An arginine stands out at this site, a positive charge on a helical surface that also carries several glutamates. Around it the target, the molecular chaperone Tir from Alphaproteobacteria, offers small and greasy helix residues, and to one side lie loops rich in methionine. The binder is an antibody Fv, a heavy and a light variable domain. Every structure and every outcome described here is a computer prediction, not a laboratory measurement.

Target sequence: MTAMQDEEIKSALRLFCEFNGIEVPETIDDDVIAIDVNGVTEIWLSYLDAGELEVYAEIEGIDTDDPGIQRLLLESNFMGMATGSARFAISPVNDKAVLSERWNYERLLAENAPEGLGRFAAMVESWRTEGVALLQSKARGDEEQPGVPENAEIFRL

Starting design, heavy then light: VH: QVQLVQSGSELKKPGASVKVSCKASGYNFTIHAIHWVRQAPGQGLEWMGWIFPGDGEITYADDFKGRFVFSLDTSVSTAYLQISSLKAEDTAVYYCARANILIDTLDYWGQGTLVTVSS VL: DIVMTQSPLSLPVTPGEPASISCKSSQSLRPPEKQSLLTAWYLQKPGQSPQLLIYWLSSRASGVPDRFSGSGSGTDFTLKISRVEAEDVGVYYCKQSFGSPAFGQGTKLEIK

Structure prediction before any mutation:
């Protein structure tokens, strides 16, 4: 059952690539597949049990050890406010921030699948180009500090 | 620096067509939607719809389905608003604005394009 | 479609005094927390394009002074200015983005 579903999802992914003018990745038979959306946004796919794909990307430059950043990542997930149908996680393997969403066979073959992938890629690229600075700004300056002027900090240095 | 620069004002007669351009710079044009907003003289802001450069998806507000057409030229990072069969009531300033996908709001606006349709 | 209704439509204010602008949605949407968070405020100064003030109900956009604050719940939203300055003159618009986006009618703030 699982092996049959894996072959079905691989076949669906080949058709998706062909219909959308995407080269079938050399990695399609690997555990992790890399594809390049719009020639600029690399995303990864991992085969999951029960014929699903995890569609994901790492977002570099996020300080995942900072509790303020951790909170902001969780807030970004709230009802998809800054993540859409995706979500942030922190990888327990390498501590990187990861943006991911789950696709099944039916979603991959849906008429709007290219639009769905394009939106995920835009979300990834937005986080890679603008989101890291947004997080840093929100973590440092969400509110002006009422009791500690900025020039007081300069004197400590 | 993110910037949206619109084409200059237009003076048209009823029944003509107009095409307003909105050139984006300072970011990857494909990652944020472009919204169009109308402001008739002395009136408030009226949302017209959006177009997403990443996949070309378009949504029109109900009152703007028909004579109003959004389009893109991604090779020059430009969005367009075309209005056909112009009427006097189409006289307005037309804004393009970038909808930031991360905060779901219009964070950068063009300078506006005045379209005047003499009755 | 959702209608956003602002009150008041005209707001003359003495410099240094507080100001408050109300915005009400015509429909309660589910989930109500997402409806609240997809509320923003814009300022259009005379002769200028609109500029973002508040996003996600209460987050200030970059460069917006902390005398501006947004709040609300359900269908009722408020923009407050703790001490009005001459540079705050213009028309304030609320906007919701959940489902079909809609602007309020605008509130003209003037120095009296």
């Amino acid at each position: 059952m699982t092996a049959m579903q894996d072959e079905e999802i691989k076949s669906a992914l080949r058709l998706f690539c062909e219909f959308n003018g995407i080269e079938v990745p050399e990695t399609i038979d690997d555990d992790v597949i890399a594809i390049d959306v719009n020639g600029v946004t690399e995303i990864w796919l991992s085969y999951l049990d029960a014929g699903e794909l995890e569609v994901y990307a790492e977002i570099e430059g996020i300080d995942t050890d900072d509790p303020g950043i951790q909170r902001l990542l969780l807030e970004s997930n709230f009802m998809g406010m800054a993540t859409g149908s995706a979500r942030f996680a922190i990888s327990p393997v390498n501590d990187k921030a990861v943006l991911s969403e789950r696709w099944n066979y039916e979603r991959l073959l849906a008429e709007n699948a290219p639009e769905g992938l394009g939106r995920f890629a835009a979300m990834v690229e937005s986080w890679r180009t603008e989101g890291v600075a947004l997080l840093q700004s929100k973590a440092r300056g969400d509110e002006e500090q009422p009791g500690v002027p900025e020039n007081a900090e300069i004197f400590r240095l | 620096q993110v910037q949206l620069v619109q084409s200059g004002s237009e003076l048209k007669k009823p029944g003509a067509s107009v095409k307003v351009s909105c050139k984006a710079s300072g970011y990857n044009f494909t990652i944020h939607a472009i919204h169009w907003v109308r402001q008739a003289p002395g009136q408030g802001l009226e949302w017209m719809g959006w177009i997403f450069p990443g996949d070309g998806e378009i949504t029109y507000a109900d009152d703007f389905k028909g004579r109003f057409v959004f389009s893109l030229d991604t090779s020059v990072s430009t969005a367009y608003l075309q209005i056909s069969s112009l009427k006097a009531e189409d006289t307005a300033v037309y804004y393009c604005a970038r909808a930031n996908i991360l905060i779901d709001t219009l964070d950068y606006w063009g300078q506006g394009t005045l379209v005047t349709v003499s009755s | 479609d959702i209608v956003m209704t602002q009150s008041p439509l005209s707001l003359p204010v003495t410099p240094g005094e507080p100001a408050s602008i109300s915005c009400k949605s015509s429909q309660s949407l589910r989930p109500p927390e997402k409806q609240s968070l997809l509320t923003a405020w814009y300022l259009q100064k005379p002769g200028q394009s609109p500029q973002l003030l508040i996003y996600w109900l209460s987050s200030r956009a970059s460069g917006v002074p902390d005398r501006f604050s947004g709040s609300g719940s359900g269908t009722d939203f408020t923009l407050k200015i703790s001490r009005v300055e001459a540079e705050d003159v213009g028309v304030y618009y609320c906007k919701q983005s959940f489902g079909s986006p809609a602007f309020g009618q605008g509130t003209k703030l003037e120095i009296k």

Residues are numbered sequentially along each chain. The arginine is the target's Arg119, and in the starting design heavy Asp55 and Glu57 both form salt bridges with it. Heavy Arg98 pairs with the target's Glu130, while heavy Ile31, Phe52, Ile101 and Leu102 cover the helices. The light chain sits over the loops, where Pro31, Lys34, Leu37, Leu38 and Trp56 meet Phe78, Met79, Met81 and Ala82. This design is the first baseline.

## Step 1: light Leu38Ile

Light Leu38, in CDR-L1, rests against the target's Met81. The edit swaps it for isoleucine, an equally greasy side chain of the same size but with its branch closer to the backbone.

Predicted binding is greatly reduced, so the baseline stays as it is. Ile38 keeps no lasting contact with the target, and heavy Phe52 also loses its contact with Ala122. Since greasiness and size hardly change, the shape of the side chain is the likelier cause.

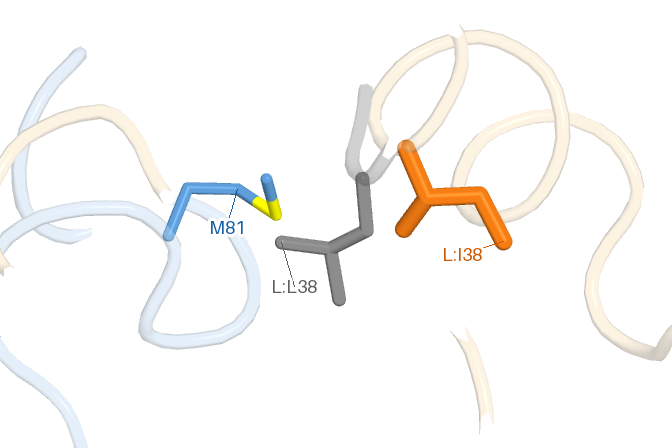
Close-up of light Leu38Ile near the target's Met81, with the old side chain in gray, the new one in orange and the target in blue. In every panel, a dashed line is a polar contact in that particular model; the description keeps to bonds found in a majority of the models.

## Step 2: heavy Asp55Asn

Heavy Asp55, in CDR-H2, lies against the target's Glu115 and forms a salt bridge with Arg119. Asparagine is nearly the same size but carries no charge.

Predicted binding is essentially unchanged, and the edit is not kept. Asn55 still touches Glu115 but gives up the salt bridge, and heavy Leu102 loses contact with Leu134. One plausible reading is that the aspartate's attraction to Arg119 is offset by its repulsion from Glu115, so neutralizing it costs little.

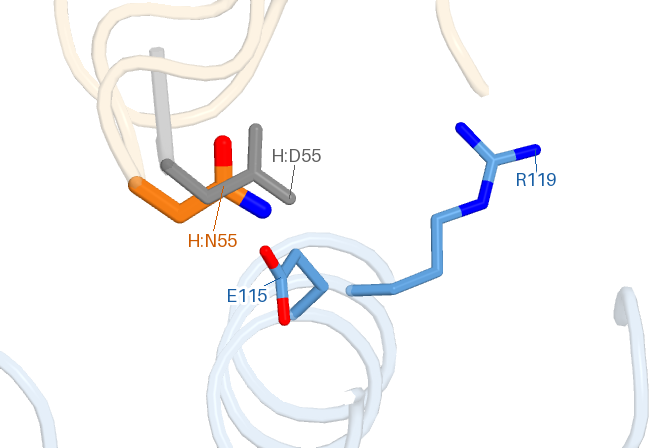
Close-up of heavy Asp55Asn with the target's Glu115 and Arg119.

## Step 3: heavy His32Gln

Heavy His32, in CDR-H1, hydrogen-bonds to the target's Glu130. The edit puts a glutamine there, which is neutral, flexible and polar.

The edited design scores above the baseline and replaces it, so Gln32 is carried forward. The new side chain hydrogen-bonds to Ser126 instead of Glu130. Heavy Leu102 now reaches Glu130 as well, while Phe52 loses Ala122. Glutamine may suit this spot because it can satisfy the polar serine, while Arg98 still answers the charge on Glu130.

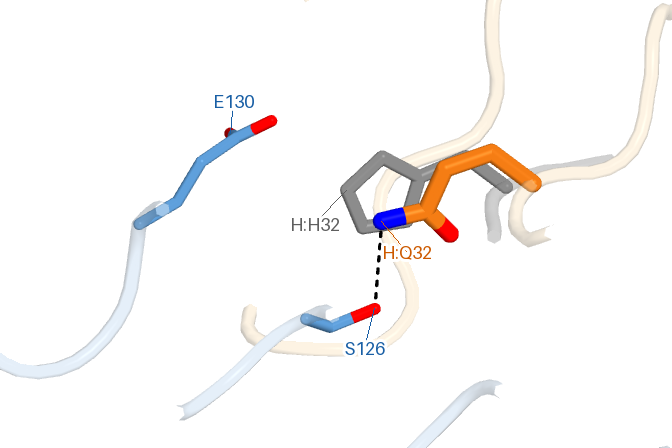
Close-up of heavy His32Gln with the target's Ser126 and Glu130.

## Step 4: light Lys34Leu

Light Lys34, in CDR-L1, lies along the target's Met81 in the current baseline. Leucine removes the positive charge and leaves a shorter, greasy side chain.

The computed result is strongly unfavorable, and Lys34 stays. Yet Leu34 still touches Met81, and a greasy residue beside methionine is a reasonable match. The binder does settle into a shifted pose, but the contacts at this position do not explain so large a loss.

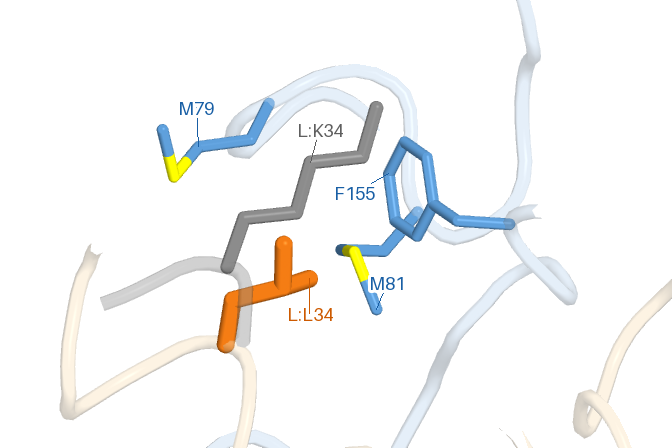
Close-up of light Lys34Leu with the target's Met79, Met81 and Phe155.

## Step 5: heavy Leu102Phe / light Leu57Phe / light Arg60Lys

Heavy Leu102, in CDR-H3, nestles among the target's Ser126, Trp127, Glu130 and Leu134. The other two edits fall in CDR-L2, where light Leu57 has no lasting contact and light Arg60 only grazes Gln145.

Together, the three edits are expected to make a much weaker binder, and none is kept. The model gives no reliable placement for the edited design, so its new contacts cannot be read. Leu102 has by far the most to lose, and a bulkier ring may not fit its crowded pocket, but the trio leaves the blame unassigned.

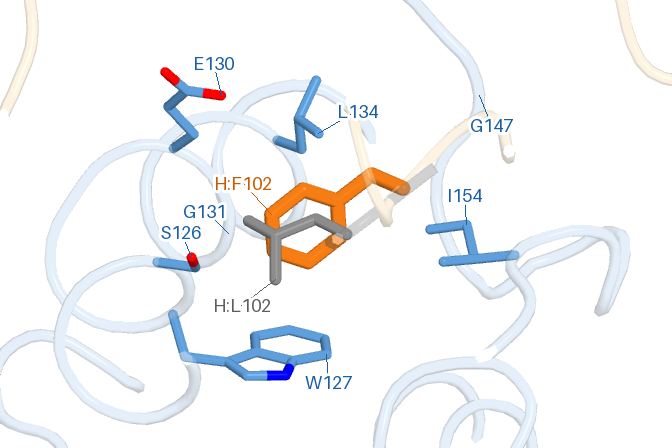
Close-up of heavy Leu102Phe with the target's Ser126, Trp127, Glu130, Gly131, Leu134, Gly147 and Ile154.

## Step 6: heavy Ile31Val / heavy Ile101Asn / heavy Asp104Asn

Heavy Ile31, in CDR-H1, touches the target's Ala122, Glu125 and Ser126. In CDR-H3, Ile101 covers Met123 and Ser126, while Asp104 is only marginally in contact with Met81.

This combination is predicted to improve binding, and all three edits join the baseline. Val31 keeps Ala122 and Glu125 but releases Ser126. Asn101 holds on to Met123 and adds a hydrogen bond to Ser126. The side chain of Asn104 hydrogen-bonds to the backbone of Met81 and lies against that residue. The pose shifts, and Leu102 loses Glu130. The added polar pairings are a likely source of the gain, though the edits cannot be ranked against one another.

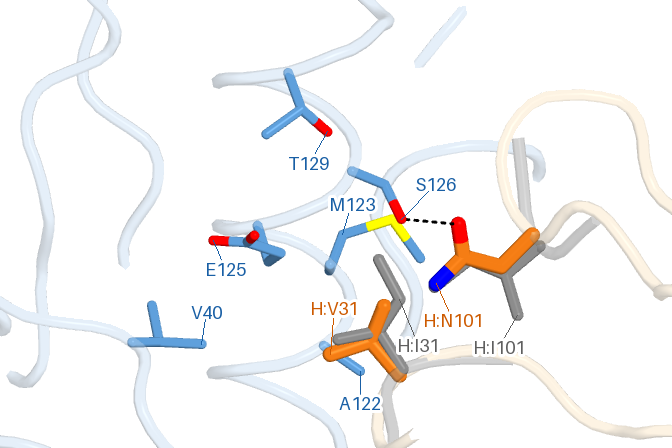
Close-up of heavy Ile101Asn and Ile31Val with the target's Val40, Ala122, Met123, Glu125, Ser126 and Thr129.

## Step 7: heavy Val31Ile / light Pro31Gln / light Lys34Leu

Heavy Val31 touches the target's Ala122 and Glu125. Light Pro31 sits on Met79, and light Lys34 now spans Met79 and Met81. The edits restore isoleucine on the heavy chain, place a polar glutamine at light 31 and try leucine again at light 34.

The trio scores below the baseline, which remains in place. Ile31 regains Ser126 and Leu34 keeps both methionines, but Gln31 hardly meets Met79, and the pose moves. Exchanging a greasy contact for a polar side chain beside methionine is a possible cause, although the other two edits may share it.

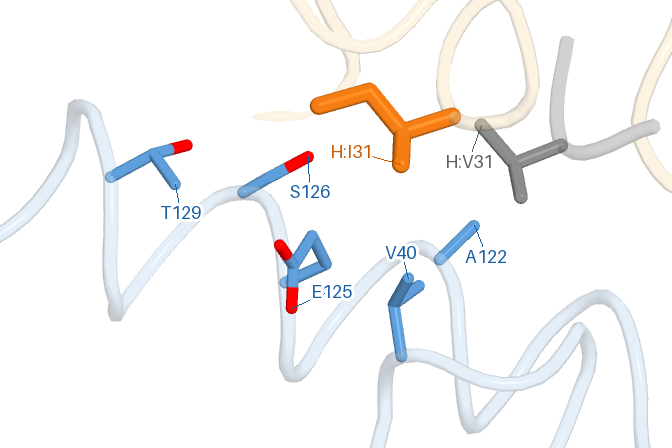
Close-up of heavy Val31Ile with the target's Val40, Ala122, Glu125, Ser126 and Thr129.

## Step 8: heavy Val31Ile / heavy Gln32His / heavy Asn101Ile

These edits return three heavy-chain positions to their starting residues. Val31 touches the target's Ala122 and Glu125, Gln32 hydrogen-bonds to Ser126, and Asn101 both covers Met123 and hydrogen-bonds to Ser126.

Binding is predicted to be impaired, and the baseline keeps Val31, Gln32 and Asn101. Ile31 and Ile101 each touch Ser126, and His32 turns back to Glu130. What disappears is both hydrogen bonds to Ser126, a loss that probably matters because greasy contact does not satisfy a polar hydroxyl. The separate shares of the three edits stay unknown.

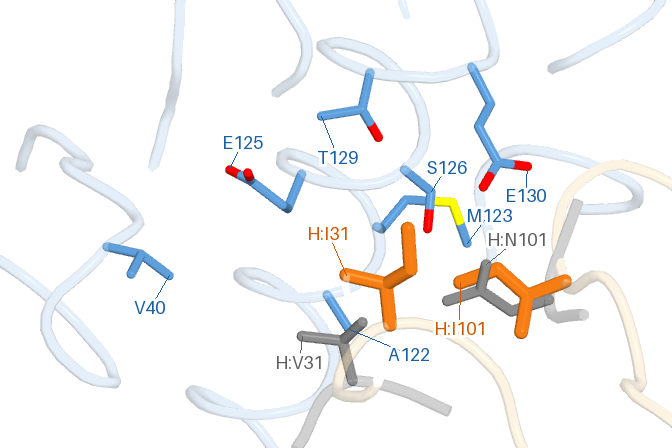
Close-up of heavy Val31Ile and Asn101Ile with the target's Val40, Ala122, Met123, Glu125, Ser126, Thr129 and Glu130.

## Step 9: heavy Thr30Leu / heavy Ala33Glu / light Lys34Leu

Two of these edits are in CDR-H1, where Thr30 just brushes the target's Asn38 and Ala33 has no lasting contact. The third is in CDR-L1, where Lys34 lies on Met79 and Met81.

The edited design is expected to be a stronger binder and becomes the baseline, carrying all three edits. Leu30 now rests firmly on Asn38, Glu33 contacts Arg119 and forms a salt bridge with it, and Leu34 keeps both methionines. The pose shifts again. The new pairing of opposite charges is a natural candidate for the gain, but this step alone cannot isolate it.

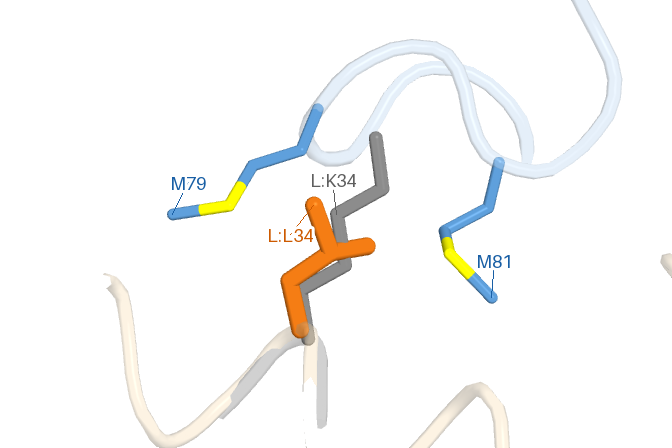
Close-up of light Lys34Leu with the target's Met79 and Met81.

## Step 10: heavy Phe52Tyr / heavy Gly54Leu / heavy Leu102Trp

Heavy Phe52, in CDR-H2, lies on the target's Arg119, and nearby Gly54 comes only marginally close to Asn38. Leu102 is packed among Ser126, Trp127, Glu130 and Leu134. Each edit adds bulk.

Predicted binding falls sharply, and the baseline stands. No dependable pose emerges, so the new contacts are unknown. Crowding is a fair suspicion, especially for tryptophan in the space of a leucine, but the three edits cannot be separated.

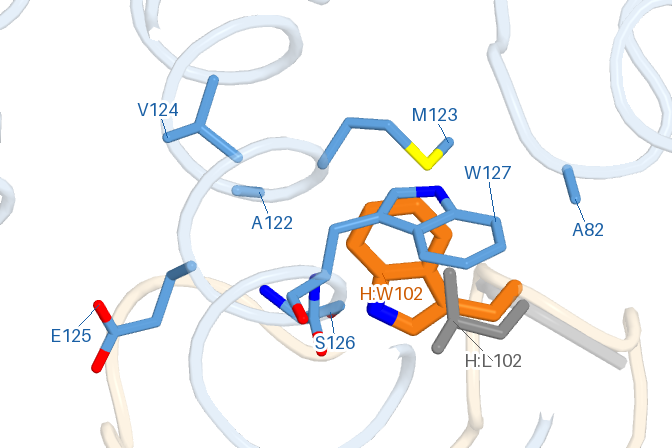
Close-up of heavy Leu102Trp, laid onto the earlier design's pose, with the target's Ala82, Ala122, Met123, Val124, Glu125, Ser126 and Trp127.

## Step 11: heavy Leu30His / heavy Val31Met / heavy Arg98Asn

Heavy Leu30 rests on the target's Asn38, Val31 on Ala122 and Glu125, and Arg98 forms its salt bridge with Glu130. The edits bring in a histidine, a longer greasy chain and a neutral amide.

The combination is computed to be highly unfavorable, and the baseline is kept. Again the model cannot place the binder with confidence. Asparagine cannot replace the positive charge facing Glu130, which is one likely problem, but the other two edits also alter contact residues.

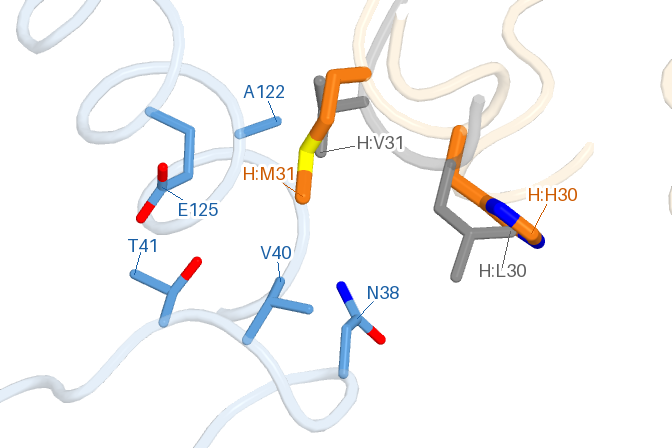
Close-up of heavy Val31Met and Leu30His with the target's Asn38, Val40, Thr41, Ala122 and Glu125.

## Step 12: heavy Arg98His

This edit tests heavy Arg98 alone. Its salt bridge with the target's Glu130 is exchanged for a histidine, which is shorter and usually mostly uncharged near neutral pH.

The variant is expected to be a far weaker binder, and Arg98 remains. His98 scarcely reaches Glu130. The pose shifts, Asn101 loses both Met123 and Ser126, and Asn104 loses its hydrogen bond to the backbone of Met81; Phe52 regaining Ala122 does not make up for this. Loss of a firm charge pairing probably lies behind the drop.

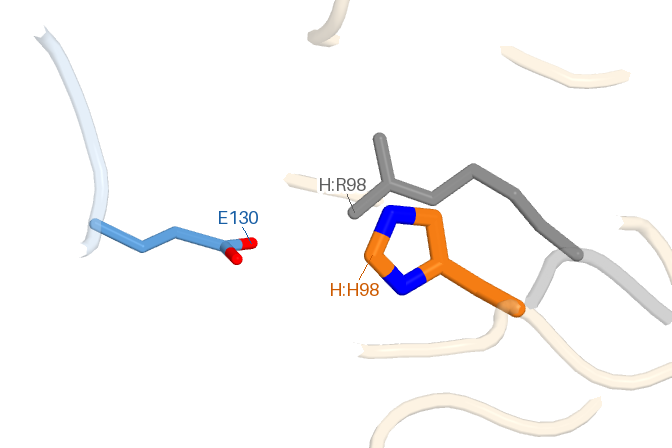
Close-up of heavy Arg98His with the target's Glu130.

## Step 13: heavy Glu33Ala

Heavy Glu33 contacts the target's Arg119 and forms a salt bridge with it. Alanine removes the charge and nearly all of the side chain.

Predicted binding is reduced, and Glu33 stays in the baseline. Ala33 has no lasting contact. The pose shifts, and Asp55 moves out of its uneasy closeness to Glu115, yet that relief does not rescue the design. Tested singly, the edit supports the view that a negative charge here helps by pairing with Arg119.

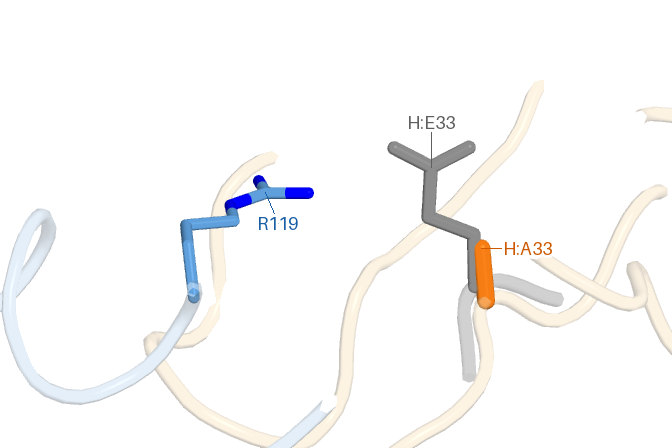
Close-up of heavy Glu33Ala with the target's Arg119.

## Step 14: light Trp56Leu

Light Trp56, in CDR-L2, covers the target's Met81 and Ala82 with a broad aromatic surface. Leucine is greasy too, but much smaller.

The prediction shows no real change, and the baseline keeps Trp56. Leu56 leaves both residues and merely grazes Lys138. Light Leu38 also lets go of Met81, while light Pro65 picks up Phe155, which may compensate in part. Losing the Leu38 contact is therefore not always costly, so that loss alone may not account for the result of Leu38Ile.

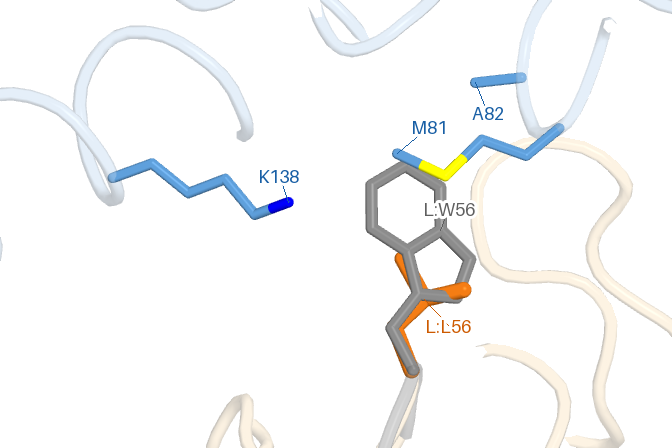
Close-up of light Trp56Leu with the target's Met81, Ala82 and Lys138.

## Step 15: heavy Arg98Ile

Heavy Arg98 still holds its salt bridge with the target's Glu130. Isoleucine offers a greasy side chain with no charge.

The variant scores far below the baseline, and Arg98 is retained. The model finds no trustworthy pose. A greasy side chain cannot answer the negative charge of Glu130, which fits the similar fall with histidine.

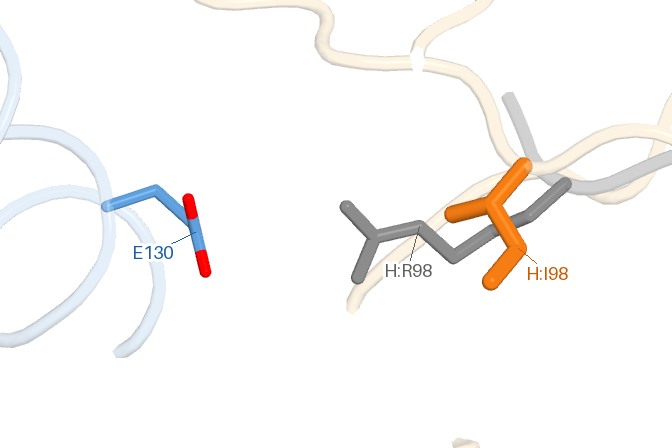
Close-up of heavy Arg98Ile with the target's Glu130.

## The final design

The best design overall is the baseline set at step 9. It carries heavy Thr30Leu, Ile31Val, His32Gln, Ala33Glu, Ile101Asn and Asp104Asn, plus light Lys34Leu, and is predicted to bind far better than the starting design.

Final design, heavy then light: VH: QVQLVQSGSELKKPGASVKVSCKASGYNFLVQEIHWVRQAPGQGLEWMGWIFPGDGEITYADDFKGRFVFSLDTSVSTAYLQISSLKAEDTAVYYCARANNLINTLDYWGQGTLVTVSS VL: DIVMTQSPLSLPVTPGEPASISCKSSQSLRPPELQSLLTAWYLQKPGQSPQLLIYWLSSRASGVPDRFSGSGSGTDFTLKISRVEAEDVGVYYCKQSFGSPAFGQGTKLEIK

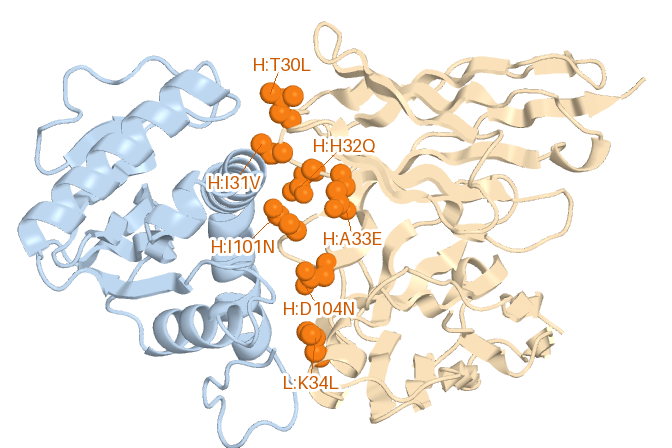
The whole final complex, with the target in pale blue, the binder in pale orange and the side chains that differ from the start as orange spheres.

## What this target wants

The predictions favor a binder that answers the site's charges. Heavy 98 needs arginine opposite Glu130: histidine and isoleucine each fail badly alone, and asparagine fails in company. Heavy 33 favors glutamate facing Arg119. Heavy 55 is more tolerant, since asparagine does about as well as aspartate beside Glu115.

Around Ser126, the predictions favor neutral polar side chains. Glutamine at heavy 32 helps on its own, and asparagine at heavy 101 belongs to a set that gains when introduced and loses when partly reversed. Asparagine at 104, reaching the backbone of Met81, also arrives with that set, so its own worth is unproven. So is the worth of valine over isoleucine at heavy 31 and of leucine at heavy 30.

Heavy 102 appears to want leucine. Phenylalanine and tryptophan appear only in failing combinations, so larger rings there are a risk rather than a proven fault.

Against the methionine loops, the light chain should stay mostly greasy. Leucine at light 38 is safer than isoleucine, and proline at light 31 is a sensible choice. Light 34 depends on its surroundings: leucine does badly alone in an early baseline but sits in the best design. Light 56 tolerates either tryptophan or leucine. Above all, avoid removing the charge at heavy 98, and be wary of adding bulk where the helices are already closely covered.